The target is L-2,4-diaminobutyric acid acetyltransferase from Actinomycetes.

Target sequence: MTHSADHPSTPDKTAGAASDLDFRPPTMEEGAAMWRIARDSGTLDLNTSYAYLIMARDFAATSRVAVAAGEPVGFVLGYQRPTAPERLFVWQIAVDESQRGRRIAARLLDALLADLPHVTTLETTITADNAASQRLFASFAERHGASHHVGPLLTEAHFPDSGHGAELLHEISELRSDT

Starting nanobody, numbered sequentially along the chain: EVQLVESGGGLVQPGGSLRLSCAASGRPISGYLLAWYRQAPGKGRELVAGISRQGYTNYADSVKGRFTISRDNAKNTLYLQMNSLRPEDTAVYYCVAFPPPRFGIGRYDEENVAYWGQGTLVTVSS

All structures and binding effects below are computed, and would need experiments to confirm them.

## Variant 1: P101S

With P101S in CDR3, the nanobody is predicted to bind far better, and this variant replaces the starting design as the reference. Pro101 rests against target Thr43 and Leu44, whereas Ser101 hydrogen-bonds to target Asn130 and Ser133. The neighbouring binder residues Arg102 and Phe103 also gain contacts, although Arg107 loses a hydrogen bond. Serine probably suits this site because its small hydroxyl group can pair with polar groups that a proline ring cannot satisfy.

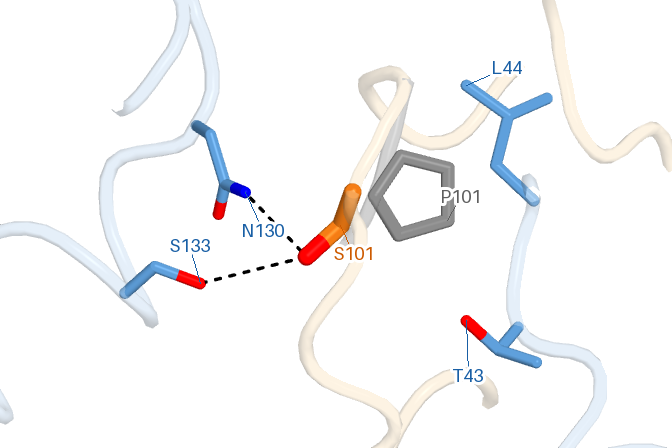
P101S, with the old side chain in gray, the new one in orange, and target Thr43, Leu44, Asn130 and Ser133 in blue. Here and below, any dashes link polar atoms that lie close in one sampled model; the text follows the consensus of the predictions, so the two can differ.

## Variant 2: P99Q

The CDR3 mutation P99Q weakens the modelled interaction, so the reference is unchanged. Pro99 lies against target Asp129 and Asn130; glutamine keeps only the first of these contacts and adds a hydrogen bond to the backbone of target Gly165. Meanwhile, Pro28, Ser30 and Tyr32 of CDR1 lose contacts with target Gly163, Ser162 and Asp129, respectively. In this variant, those losses may outweigh the new bond.

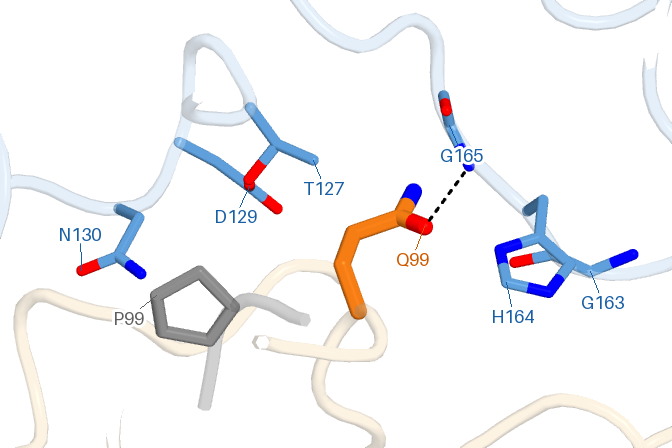
P99Q near target Asp129, Asn130, Gly163 and Gly165.

## Variant 3: P99A

P99A, at the same position, comes out behind in the prediction and is dropped. Alanine touches target Asp129 and Asn130 just as proline does, so the contacts do not explain the result. Proline's restricted backbone may help shape CDR3 in this reference.

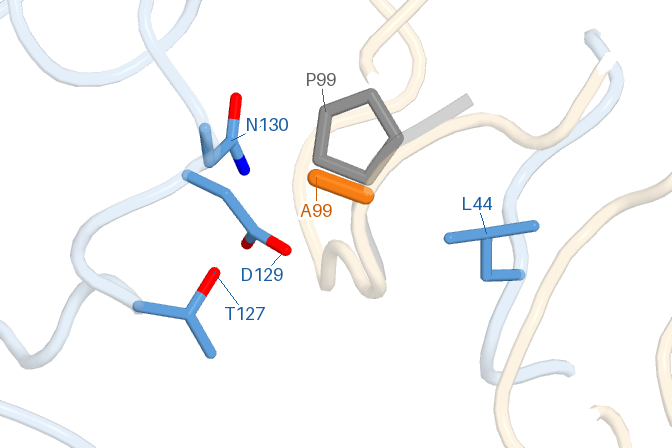
P99A beside target Leu44, Thr127, Asp129 and Asn130.

## Variant 4: R102W

The variant carrying R102W in CDR3 is predicted to bind much worse, and arginine is retained. Arg102 forms a salt bridge with target Glu167 and hydrogen-bonds to target Thr124, Thr125 and the backbones of Trp91 and Thr125. Tryptophan instead lies against target Asp45, Trp91 and Gln92, with a backbone hydrogen bond to Ile93, and binder Asn112 loses its contacts with target Ala132 and Arg135. A large aromatic surface appears to be a poor substitute for arginine's charge and multiple hydrogen-bond donors.

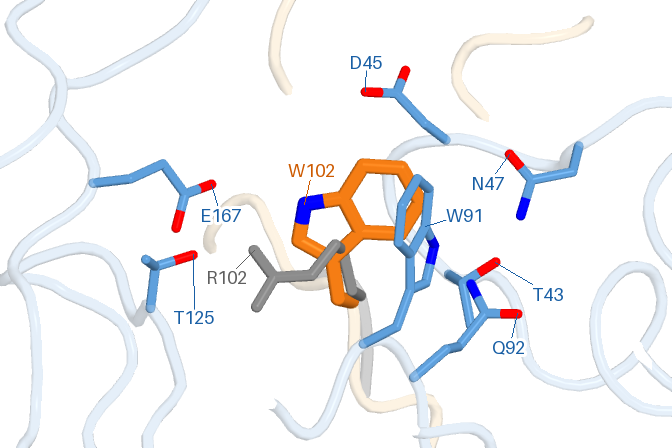
R102W among target Asp45, Trp91, Gln92, Thr125 and Glu167.

## Variant 5: R27N

The modelled interaction gets weaker with R27N in CDR1, which is not kept. Arg27 forms a salt bridge with target Glu156, while Asn27 has no lasting contact with the target. The neutral, shorter asparagine probably lacks both the charge and the reach to engage that glutamate.

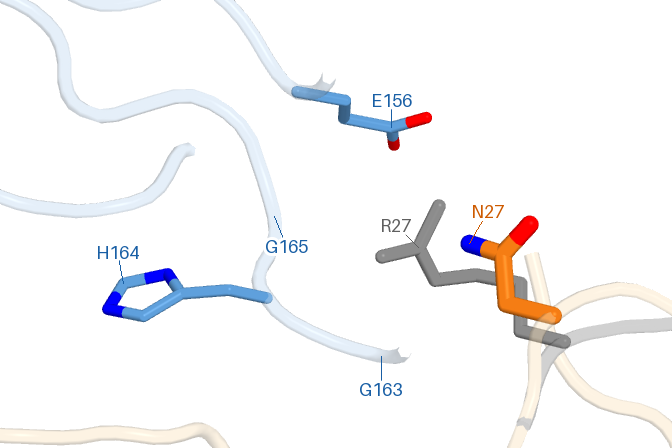
R27N with target Glu156, Gly163, His164 and Gly165.

## Variant 6: Y108F

Y108F in CDR3 leaves predicted binding about the same, and the reference keeps tyrosine. Tyr108 only grazes target Gly42, and phenylalanine makes similarly light contact with Gly42 and Thr43. Binder Arg102 and Arg107 gain contacts with target Trp91 and Glu97, respectively, without evident benefit. The tyrosine hydroxyl seems to contribute little here.

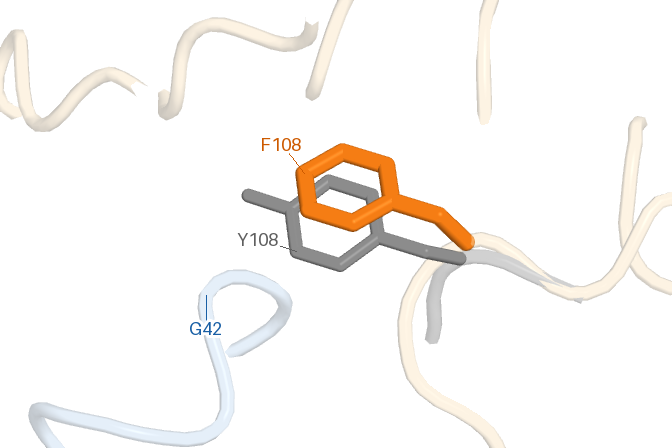
Y108F next to target Gly42.

## Variant 7: G104A

Introducing G104A into CDR3 gives a nanobody predicted to bind worse, so glycine stays. Both residues form backbone hydrogen bonds with Ile93 and Val95 in a target strand, and alanine adds a contact with target Ala94. The contacts alone therefore do not account for the decline. The methyl group may crowd this close backbone pairing, or the loop may need a conformation that glycine adopts more easily.

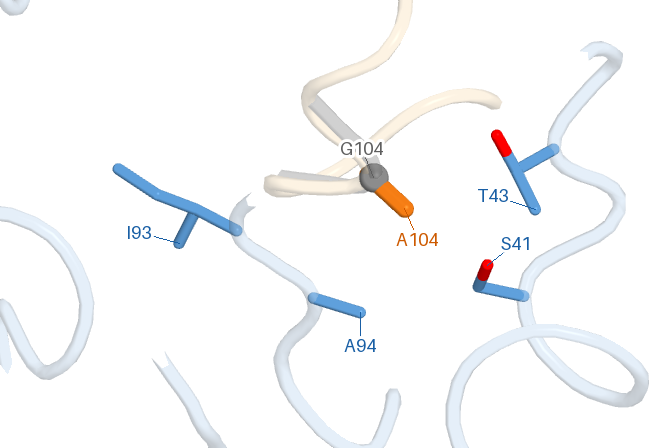
G104A alongside target Ser41, Thr43, Ile93 and Ala94.

## Variant 8: R102M

R102M in CDR3 falls far behind the reference in the prediction and is discarded. Methionine contacts target Trp91 and Gln92 and pairs its backbone with Ile93, but arginine's salt bridge to target Glu167 and its hydrogen bonds to Trp91, Thr124 and Thr125 disappear. Binder Phe103 and Asn112 also lose contacts. Because a slender, flexible side chain fares poorly as well as bulky tryptophan, the missing polar network is a likelier cause than size alone.

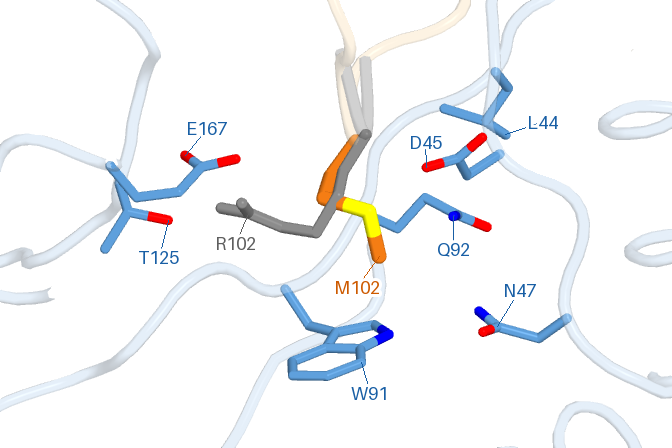
R102M among target Trp91, Gln92, Thr125 and Glu167.

## Variant 9: L33P

The CDR1 mutation L33P strengthens the modelled interaction and joins P101S in the reference. Leu33 touches target Gly42, whereas Pro33 sits against the adjacent Thr43. Binder Phe98, Arg102 and Ile105 gain contacts with target Thr43, Asp45 and Val95, respectively, while Tyr32, Ile105 and Asn112 lose those with target Asp129, Leu136 and Ala132. The compact, rigid proline may let the binder settle more closely against the target loop around Thr43.

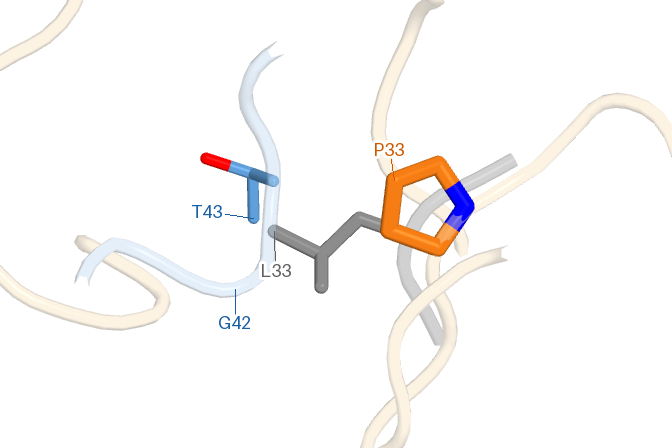
L33P beside target Gly42 and Thr43.

## Variant 10: N58K

With N58K in CDR2, the variant comes out roughly level in the prediction and is not adopted. Asn58 has no persistent target contact, while lysine reaches the backbone of target Asp40 and forms a salt bridge with Glu97. The cost of desolvating and ordering a flexible lysine may cancel what these bonds provide.

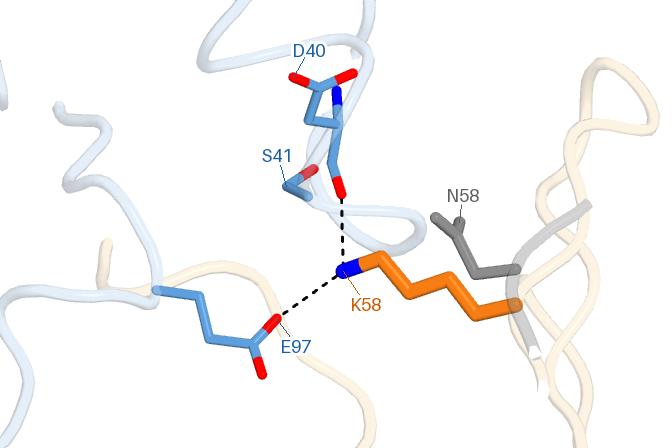
N58K near target Asp40, Ser41 and Glu97.

## Variant 11: F103K

Predicted binding is worse after F103K in CDR3, and the reference stands. Phe103 nestles among target Gln92, Ile93, Thr124, Ser133 and Phe137. Lysine still touches Phe137 and hydrogen-bonds to target Thr124, Thr125 and Ser133, but binder Arg102 loses its bonds to the backbones of target Trp91 and Thr125, while gaining a salt bridge with Asp45. This partly hydrophobic pocket probably prefers an aromatic ring to a charge that competes with the neighbouring arginine.

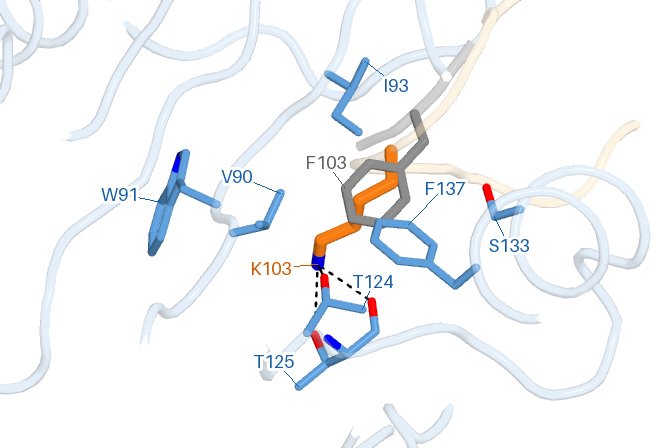
F103K among target Ile93, Thr124, Thr125, Ser133 and Phe137.

## Variant 12: N58Y and P99Q

Together, N58Y in CDR2 and P99Q in CDR3 come out ahead in the prediction, and both enter the reference. Like asparagine, Tyr58 makes no sustained target contact. Gln99 trades proline's contacts with target Asp129 and Asn130 for glancing ones with Thr43, Thr127 and Asp129. Binder Arg27, Pro28 and Tyr115 also lose their interactions with target Glu156, Gly163 and Asp129, so the contacts offer no explanation for the gain.

Neither mutation can be credited separately. N58Y was not tested alone, and P99Q alone was unfavorable in an earlier reference that lacked L33P. The effect of a mutation may depend on the sequence around it.

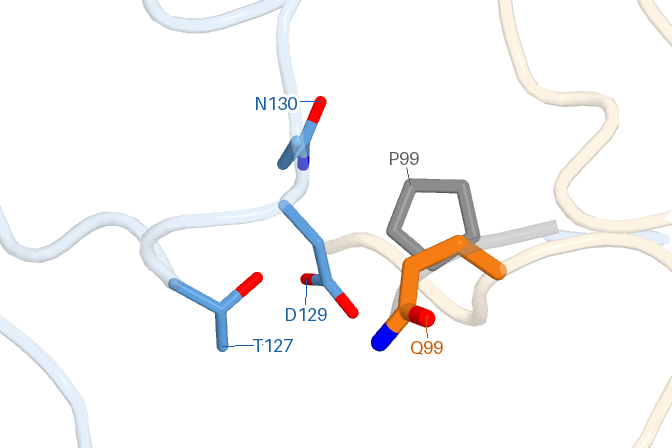
P99Q with target Thr127, Asp129 and Asn130.

## Variant 13: G106S

G106S in CDR3 makes the modelled interaction weaker and is not carried forward. Gly106 pairs its backbone with target Val95, whereas serine hydrogen-bonds to target Thr43 instead. Nearby binder residues gain hydrogen bonds to target Asp40, Gly42 and Thr43, but Ile105 and Tyr108 lose their backbone bonds to target Arg100 and Ser41. A side chain here appears to shift CDR3 away from its pairing with the target strand.

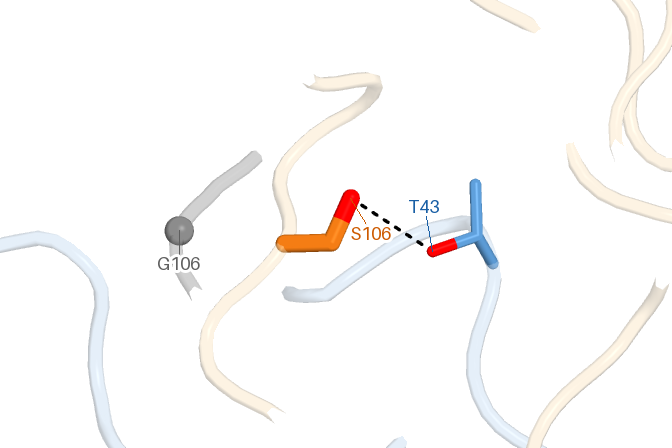
G106S beside target Thr43, with the old binder superimposed on the new pose.

## Variant 14: Y56F

The CDR2 variant Y56F is predicted to bind about as well as the reference, which retains tyrosine. Both rings lie against target Trp35 and Arg39, and phenylalanine also reaches Leu46. The ring itself probably supplies the useful contact with this target helix, with little need for the hydroxyl.

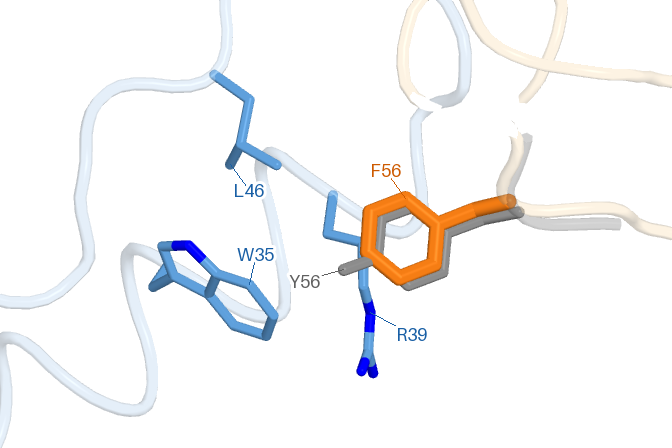
Y56F next to target Trp35, Arg39 and Leu46.

## Variant 15: F103L

In the prediction, F103L in CDR3 comes out behind, so phenylalanine remains. Leucine preserves the contacts with target Gln92, Ile93, Ser133 and Phe137, and adds one with Ile126 and a backbone hydrogen bond to Asn130. Binder Arg27 also regains its salt bridge with target Glu156. These gains leave the result unexplained, although the lysine and leucine variants together suggest that a broad, flat ring fills the pocket better.

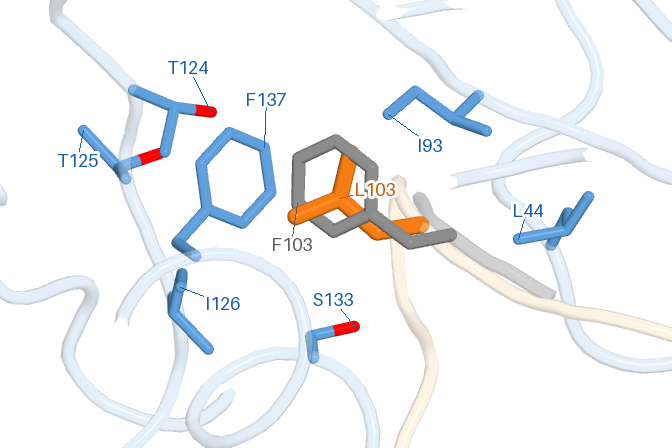
F103L among target Ile93, Ile126, Ser133 and Phe137.

## Variant 16: R107P

The modelled interaction becomes much weaker with R107P in CDR3, and the mutation is rejected. Arg107 rests against target Glu97 and hydrogen-bonds to it through its own backbone. Proline keeps the contact but, having no amide hydrogen, cannot donate such a bond. Binder Ile105 also loses its hydrogen bond to target Arg100 and its contact with Ala105, suggesting that proline disturbs this whole stretch of the loop.

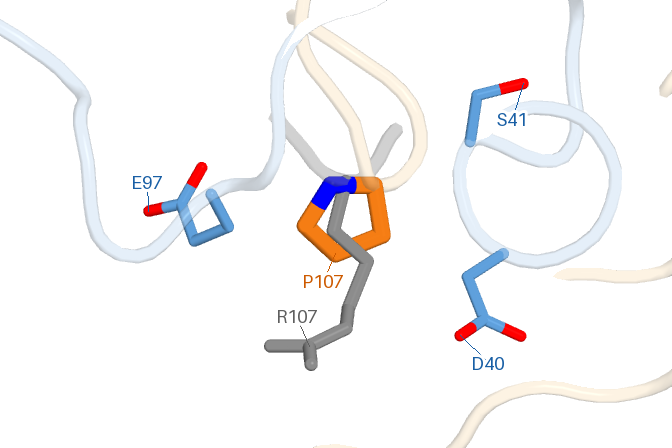
R107P near target Asp40, Ser41 and Glu97.

## Final design and target preferences

The best variant of the series carries L33P, N58Y, P99Q and P101S, and is predicted to bind far better than the starting nanobody.

Final sequence: EVQLVESGGGLVQPGGSLRLSCAASGRPISGYPLAWYRQAPGKGRELVAGISRQGYTYYADSVKGRFTISRDNAKNTLYLQMNSLRPEDTAVYYCVAFQPSRFGIGRYDEENVAYWGQGTLVTVSS

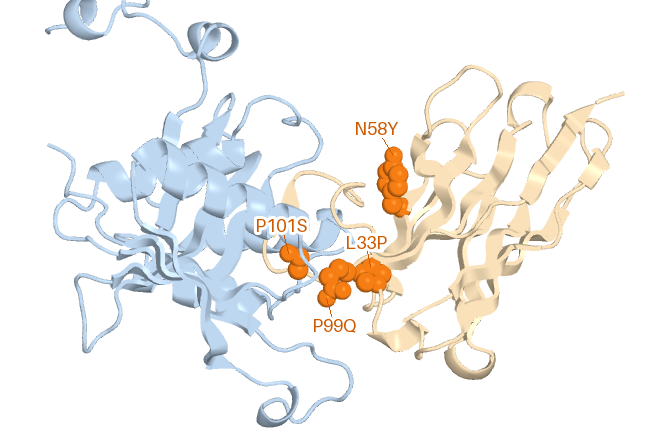
The final complex, with the target in pale blue, the binder in pale orange and the side chains that differ from the start as orange spheres.

The predictions favor an interface carried mainly by binder residues 101 to 107 of CDR3. At 101, they prefer serine to proline, placing a small polar group by target Asn130 and Ser133. At 102, they favor arginine, which reaches target Glu167 and the backbones of Trp91 and Thr125. Phenylalanine at 103 suits the pocket lined by target Ile93 and Phe137. Glycines at 104 and 106 allow close pairing with the target strand, and position 107 appears to need a backbone amide free to bond to target Glu97.

Outside this core, the predictions favor proline over leucine at binder position 33, and support Tyr58 and Gln99 only as a pair. Either tyrosine or phenylalanine serves at 56 and 108. Arginine is preferred to asparagine at 27, although its salt bridge is absent from the final model.

The changes predicted to cost most are hydrophobic replacements of Arg102 and proline at 107, followed by changes such as adding side chains at 104 or 106 or replacing the ring at 103. Extra contacts alone are an unreliable guide, since several variants gain them without any improvement in predicted binding.